User: The target is the HTH-type transcriptional regulator SinR: MDNNISIIGLNIKRIRQEKGISAYRLAKEANVGASTISQIESGKRQSLNTKTIEKIANVLGVATDELLSVEEDVEYIVTDVEQTMHLVLSSDELTLDDIEMSAEEKAQLKMAIEIALNSIRKQRKK

The starting design is a 76-residue minibinder: SVVFRGRLNMSGMANIMFQNMRRAARQAKEEGKSPEESIAEYQKLAEKFRNPRKRKAWEQAIEELKADVAREEARQ

Predicted complex (target, then binder):
Amino acid sequence: MDNNISIIGLNIKRIRQEKGISAYRLAKEANVGASTISQIESGKRQSLNTKTIEKIANVLGVATDELLSVEEDVEYIVTDVEQTMHLVLSSDELTLDDIEMSAEEKAQLKMAIEIALNSIRKQRKK
Amino acid sequence: SVVFRGRLNMSGMANIMFQNMRRAARQAKEEGKSPEESIAEYQKLAEKFRNPRKRKAWEQAIEELKADVAREEARQ
Repeated sequence: MDNNISIIGLNIKRIRQEKGISAYRLAKEANVGASTISQIESGKRQSLNTKTIEKIANVLGVATDELLSVEEDVEYIVTDVEQTMHLVLSSDELTLDDIEMSAEEKAQLKMAIEIALNSIRKQRKK
Repeated sequence: SVVFRGRLNMSGMANIMFQNMRRAARQAKEEGKSPEESIAEYQKLAEKFRNPRKRKAWEQAIEELKADVAREEARQ
């Protein structure tokens, strides 16, 4: 079973818990559907329209981009191979044989991986 | 599943945003919203970012989503 990252759901949960606001109360005060908050926080729903995002941000007392933001120091559960490889290649301090990889070496590896993934996708098309 | 724990650079932030956008756009497409409509909404949301570095990552993610949509359409 694949876990999907819901940026907005993670941010809503974190911020409302910091402020002591239940999912039920947030939904009520933002005038959104009763299950909307639980669905976005669980990842069952992956998006909200702009007006809904703004209403939630307003109730929580934060700027809209705080709901859409990704933090630099993060912990994610990832099952997708392409996402995993992009995260690894985008990390500081990545090593090969205990030697930190240069930007050029990372670009070389990224290109090779993209070719392999496209080949796999092409094979699946048939 | 794999637990990723680390410090993201600009490209890493943009990649996470892109992957989330792709899932959301695919879900929205199943509900009748075109990928172009999803992209337009993400472009509108870029104007709400106060942090320039995060806005730039968001915009980069949009460009990756556009490329993904174009690649998918070329396969049809």

Where do they meet?

Advisor: The binder's opening strand and loop run along target residues Glu72 to Val78. Its first helix lies across the target's Ile7, Val70 and Leu87, while its second helix and the following loop cover target Thr50, Asp65 and Leu68. All structures and changes in binding described here are predictions, not measurements. Each variant is compared with the parent, the best design so far.

User: What does Gln19→Asn do?

Advisor: It ranks about the same, so the parent stays. This first-helix glutamine only grazes the target, and the shorter amide settles against target Gln83 without apparent benefit.

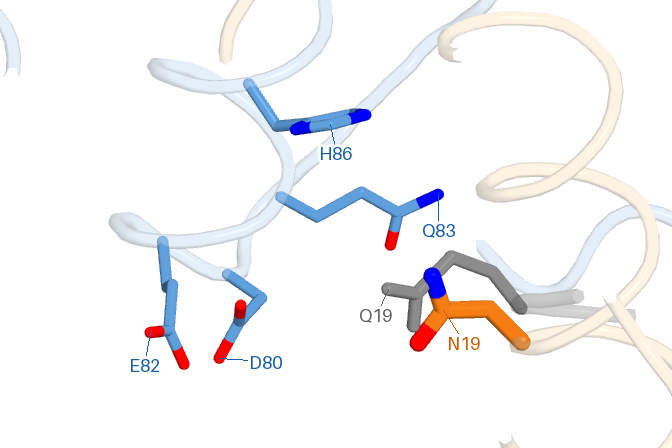
Gln19→Asn, with the old side chain gray, the new one orange, and target Asp80, Glu82, Gln83 and His86 blue. Each close-up shows one of several predicted models, with close polar atoms joined by dashes; the description keeps to bonds found in a majority of the models.

User: And Asn20→Asp?

Advisor: This variant ranks far better and becomes the parent. Both side chains rest on target Ser6 and Ile7 from the first helix, but aspartate adds a hydrogen bond to the Ile7 backbone. A carboxylate is a strong acceptor for a backbone NH, which probably explains the gain.

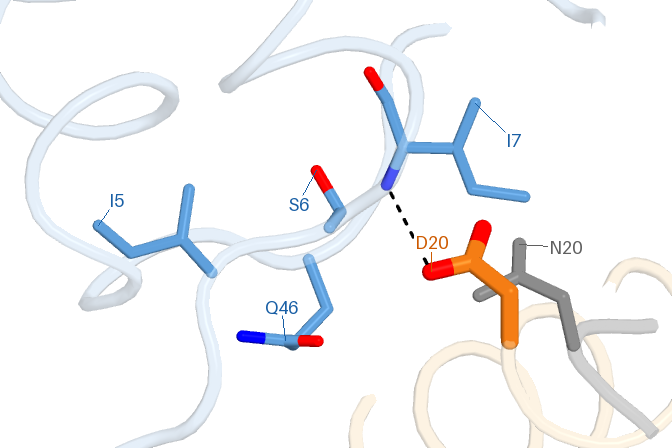
Asn20→Asp beside target Ile5, Ser6, Ile7 and Gln46.

User: What about Arg7→Lys?

Advisor: It is predicted to be tolerated, but is not kept. In the parent, this loop arginine has a salt bridge to target Asp73 and a backbone hydrogen bond to Asp92. Lysine leans on target Glu72 instead, apparently an even trade.

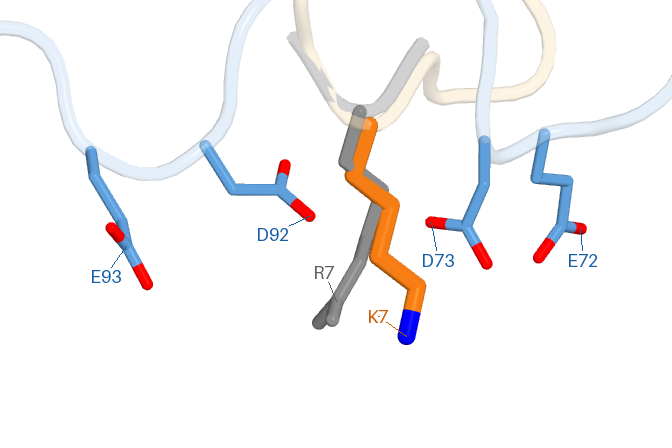
Arg7→Lys near target Glu72, Asp73 and Asp92.

User: How do Arg5→Glu, Leu8→Ile and Ile16→Lys fare together?

Advisor: They rank worse, and the binder shifts. Loop positions 5 and 8 lose their hold on target Glu75, Glu72 and Val74. Lys16 leaves target Val70 and Tyr76 for Ile7 and the Ile5 backbone. An acid beside Glu75 or a charge at a hydrophobic patch could each hurt, but their effects are not separated.

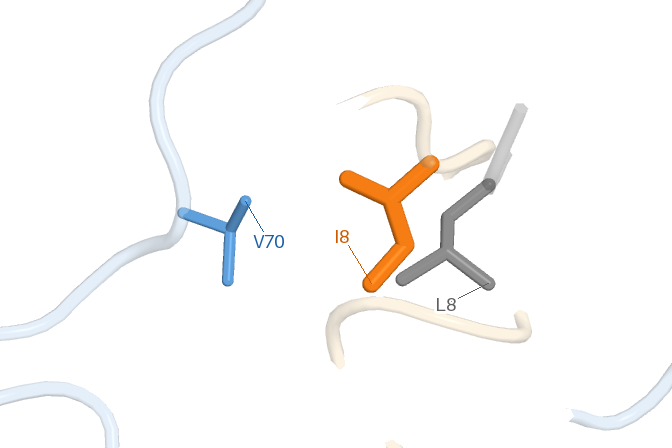
Leu8→Ile near target Val70, with the old binder overlaid on the new pose.

User: And Arg5→Gly alone?

Advisor: The change is predicted to be damaging. No side chain remains to lie against target Glu75, and binder Gly6 loses its backbone bond to target Val74. Consecutive glycines may leave this loop too flexible.

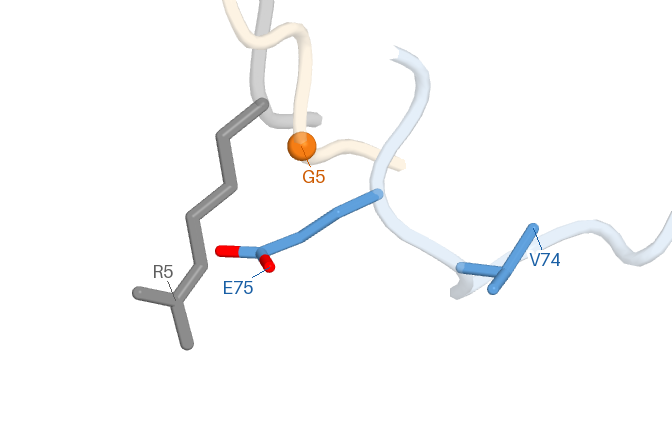
Arg5→Gly beside target Val74 and Glu75.

User: What happens with Val2→Ile, Phe4→Glu and Glu41→Ala?

Advisor: The ranking holds level, and the parent stays. Glu4 gives up phenylalanine's contacts with target Leu87, Val88 and Ser91, Ile2 gains target Thr84, and position 41 has little to lose. Both strand residues keep their backbone bonds to target Tyr76 and Val78, which may matter more than their side chains.

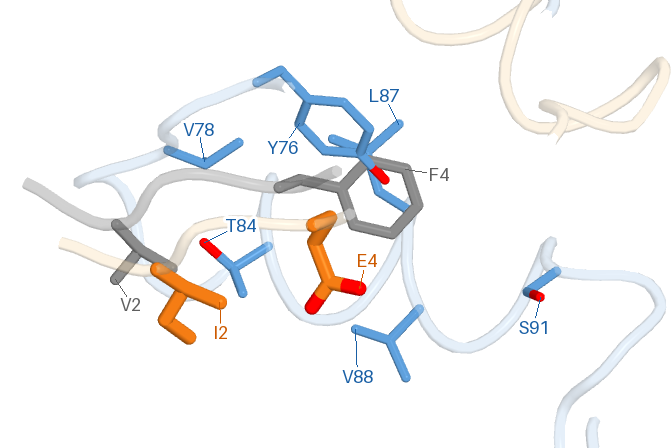
Phe4→Glu and Val2→Ile among target Tyr76, Val78, Thr84 and Leu87.

User: What about Ile16→Glu?

Advisor: It ranks far worse. From the first helix, isoleucine covers target Val70 and Tyr76. Glutamate instead hydrogen-bonds to target His86 and Ser90, and the binder's first loop loses backbone bonds to target Glu72 and Val74. The new polar contacts seem a poor replacement for hydrophobic packing, consistent with the earlier lysine variant.

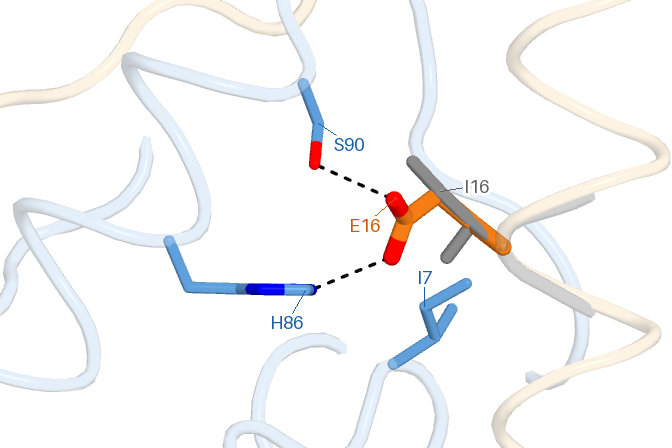
Ile16→Glu near target Ile7, His86 and Ser90, with the old binder overlaid on the new pose.

User: And Asn15→Asp?

Advisor: The predicted effect is neutral, and it is not kept. This first-helix position stays against target His86 and adds a hydrogen bond to it. Such a bond may merely replace one with water.

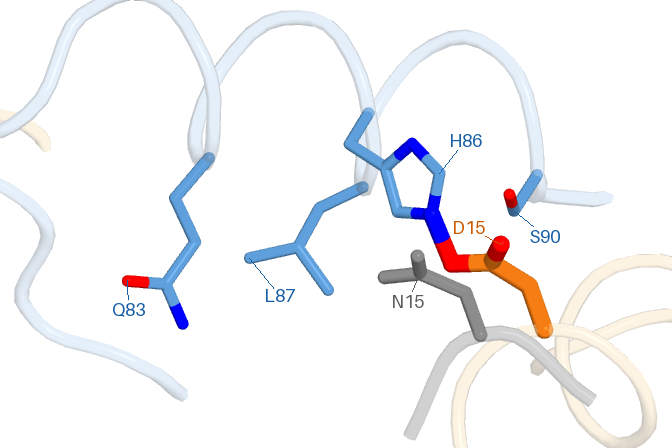
Asn15→Asp beside target Gln83, His86, Leu87 and Ser90.

User: How about Arg7→Ile, Leu8→Tyr and Leu45→Val?

Advisor: The set ties with the parent, which stays. The first loop trades contacts with target Glu72 to Val74 for others around Val70, Leu87 and Ser91. In the second helix, the shorter Val45 keeps target Thr50 but no longer reaches Ile53 or Leu68. Gains and losses may cancel.

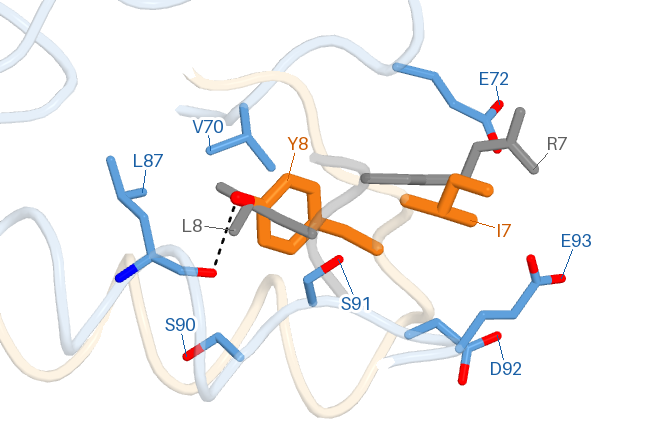
Leu8→Tyr and Arg7→Ile among target Val70, Leu87, Ser90, Ser91 and Asp92.

User: What does Val3→Ile do?

Advisor: It leaves the ranking much the same and is not adopted. This strand residue loses its contact with target Glu75 and only brushes Tyr76 and Ile77, suggesting that its side chain contributes little.

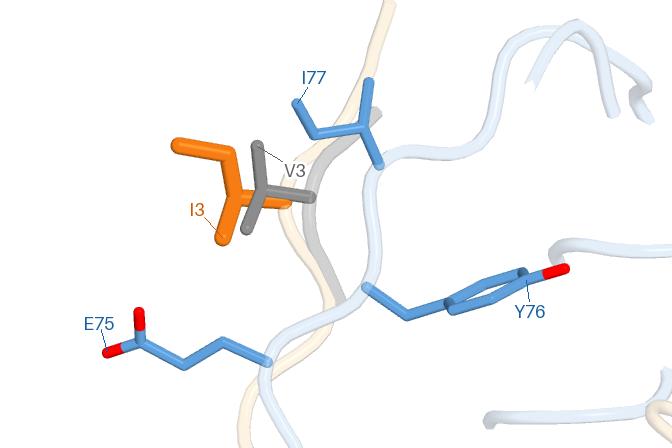
Val3→Ile beside target Glu75, Tyr76 and Ile77.

User: And Arg5→Leu, Leu45→Met and Arg53→Gln?

Advisor: Together they are predicted to be tolerated, without replacing the parent. Leu5 still lies on target Glu75, so position 5 seems to need bulk more than charge. Met45 preserves leucine's contacts with target Thr50, Ile53 and Leu68. In the third helix, Gln53 drops a salt bridge to target Glu72 at no evident cost.

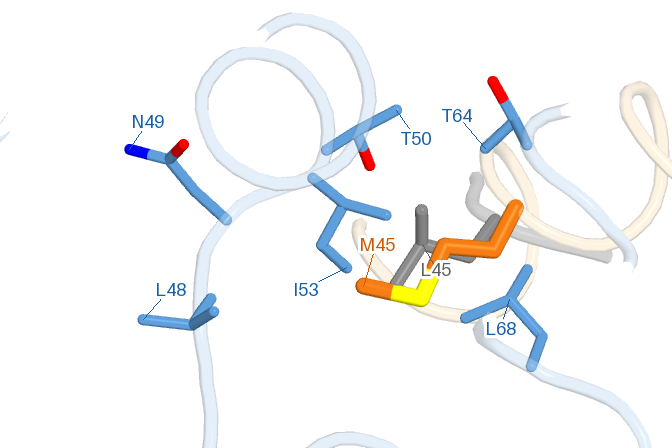
Leu45→Met among target Thr50, Ile53, Thr64 and Leu68.

User: What about Val2→Phe?

Advisor: It ranks level, so valine stays. Like isoleucine earlier, phenylalanine reaches target Thr84 and keeps the backbone bond to Val78. Extra bulk here appears to add little.

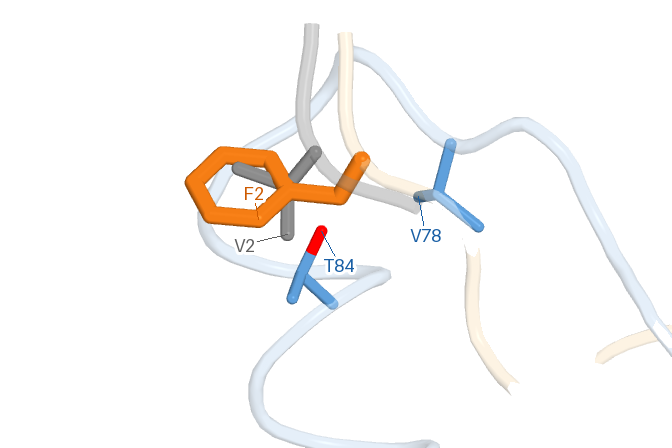
Val2→Phe beside target Val78 and Thr84.

User: And Lys48→Pro?

Advisor: This is predicted to be severely damaging. Lysine's salt bridge to target Glu54 and its packing against Thr64 disappear, as do backbone bonds from binder Arg50 and Asn51 to target Asp65. Proline lacks a backbone NH and probably distorts the end of the second helix and the loop beyond.

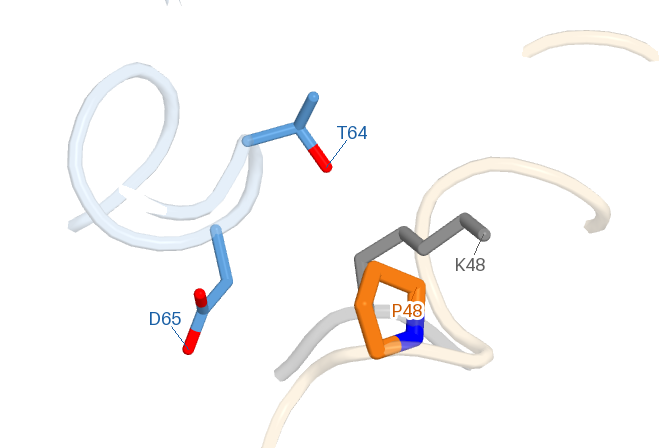
Lys48→Pro near target Thr64 and Asp65, with the old binder overlaid on the new pose.

User: How does Phe49→Lys fare?

Advisor: The variant ranks far worse. The loop's aromatic ring rests on target Asp65 and Leu68, whereas lysine offers only a hydrogen bond to the Leu68 backbone. Binder Leu45 also loses target Ile53. This patch appears to need broad nonpolar cover.

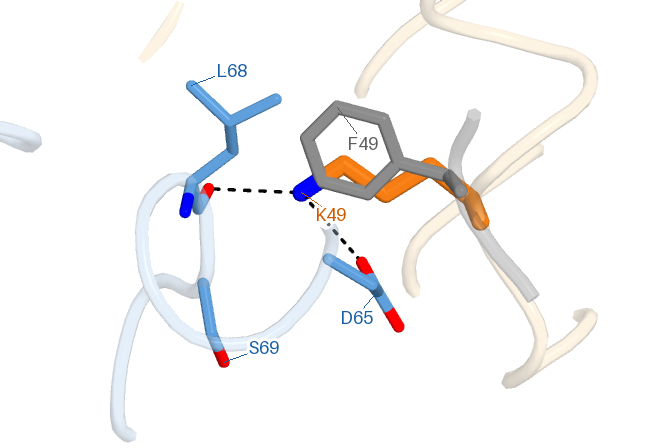
Phe49→Lys beside target Asp65, Leu68 and Ser69.

User: What about Gly12→Gln, Asn15→Thr and Lys48→Arg?

Advisor: The combination is predicted to be advantageous and becomes the parent. Where glycine hardly reaches the target, Gln12 lies against target Leu87 and Ser90 and hydrogen-bonds to the Leu87 backbone. Thr15 moves from target His86 to Gln83 and Leu87, while Arg48 keeps lysine's contacts. The first loop also rearranges. A closer fit of the first helix is a plausible cause, but no single change can be credited.

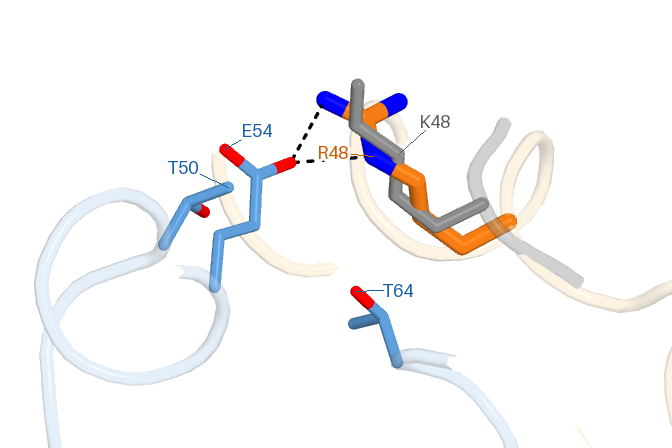
Lys48→Arg beside target Thr50, Glu54 and Thr64.

User: And Arg7→Pro, Phe18→Met and Arg22→Glu?

Advisor: They rank worse than the new parent. Pro7 still touches target Glu72 but cannot form arginine's salt bridge. On the first helix, Met18 loses target Gln83, and Glu22 loses the bridge to target Asp80. Removing positive charge opposite these acids may contribute, though the changes are not isolated.

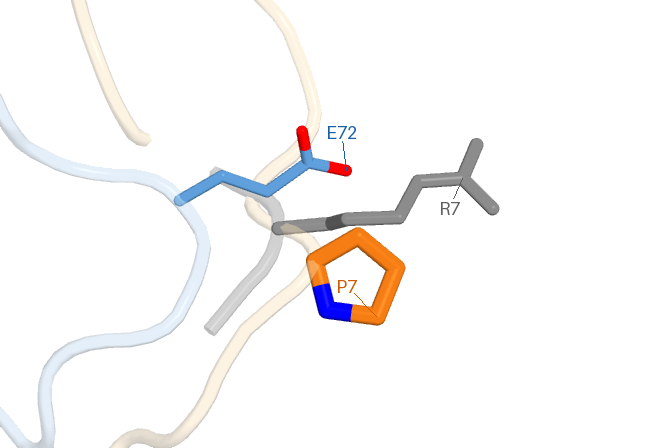
Arg7→Pro beside target Glu72.

User: What does Arg48→Gln do?

Advisor: It is predicted to be tolerated, and arginine stays. Glutamine replaces the salt bridge with hydrogen bonds to target Glu54 and Thr64. Charge thus seems optional here, which supports a backbone explanation for proline's effect.

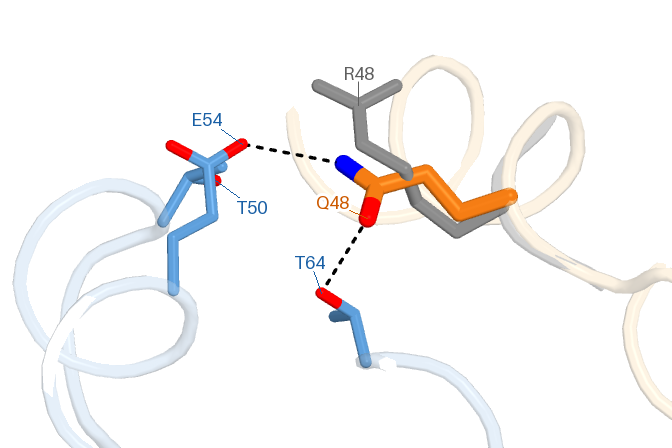
Arg48→Gln near target Thr50, Glu54 and Thr64.

User: How about Met10→Gly, Gln27→Glu and Lys56→Ala?

Advisor: This variant ranks worse. Position 27 stays on target Gln46, exchanging a bond to the Lys44 backbone for one to Ser47. Binder positions 10 and 56 have no stable target contact before or after. The contacts do not explain the drop, though glycine might destabilize the first helix.

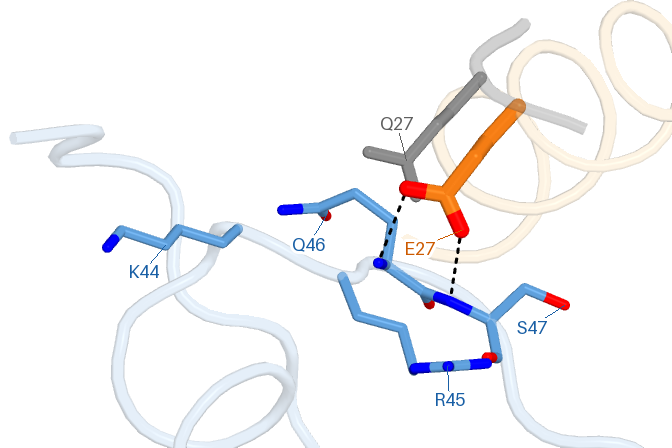
Gln27→Glu beside target Lys44, Arg45, Gln46 and Ser47.

User: And Phe4→Tyr, Gln12→Leu and Asp20→Glu?

Advisor: Together they are predicted to be highly damaging. Tyr4 keeps its strand pairing but loses target Val78 and Leu87. Leu12 cannot hydrogen-bond to the Leu87 backbone, and binder Thr15 comes away from target Gln83 and Leu87. Glu20 retains aspartate's contacts. Loosening around Leu87 may be responsible, though a cost from the longer acid cannot be excluded.

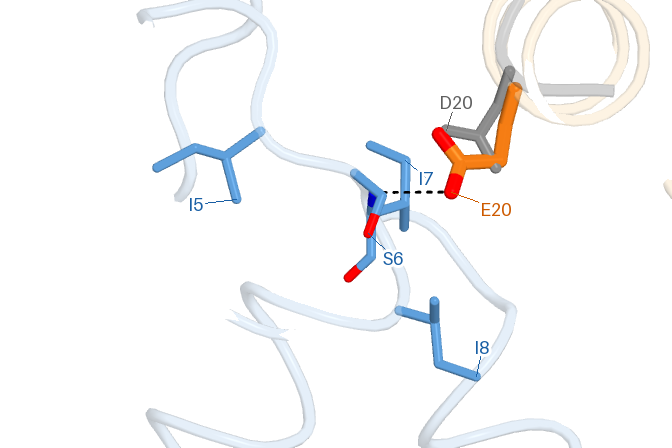
Asp20→Glu beside target Ile5, Ser6, Ile7 and Ile8.

User: Which design is best overall?

Advisor: The one carrying Asn20→Asp, Gly12→Gln, Asn15→Thr and Lys48→Arg, which ranks far better than the start: SVVFRGRLNMSQMATIMFQDMRRAARQAKEEGKSPEESIAEYQKLAERFRNPRKRKAWEQAIEELKADVAREEARQ

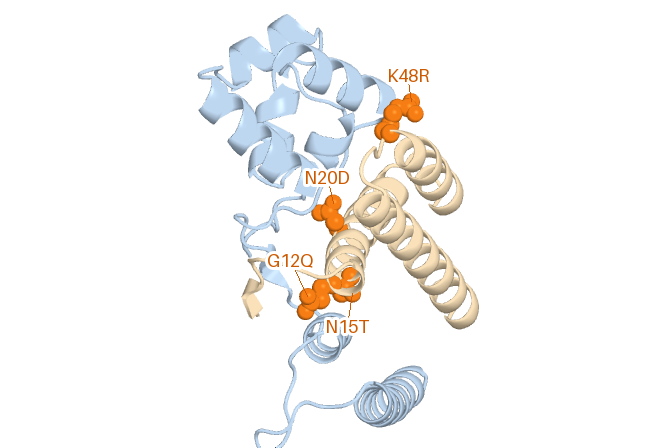
The final complex, with the target pale blue, the binder pale orange and side chains that differ from the start as orange spheres.

User: What does this target want from a binder?

Advisor: The predictions most clearly favor aspartate at binder position 20, bonded to the backbone of target Ile7. They also favor hydrophobic side chains at 16, against target Val70 and Tyr76, and at 49, against target Leu68, with leucine or methionine at 45 alongside. Gln12 and Thr15 near target Leu87 are favored as part of a set with Arg48.

The opening strand accepts varied side chains while its backbone pairs with target Tyr76 and Val78. Position 5 suits a side chain that reaches target Glu75, and position 48 a long polar one facing target Glu54.

The predictions argue against charge at 16 or 49, glycine at 5 and proline at 48. Less certainly, because the evidence comes from combined changes, they favor keeping Arg7 and Arg22 opposite the target's acids and keeping new glycines out of the first helix.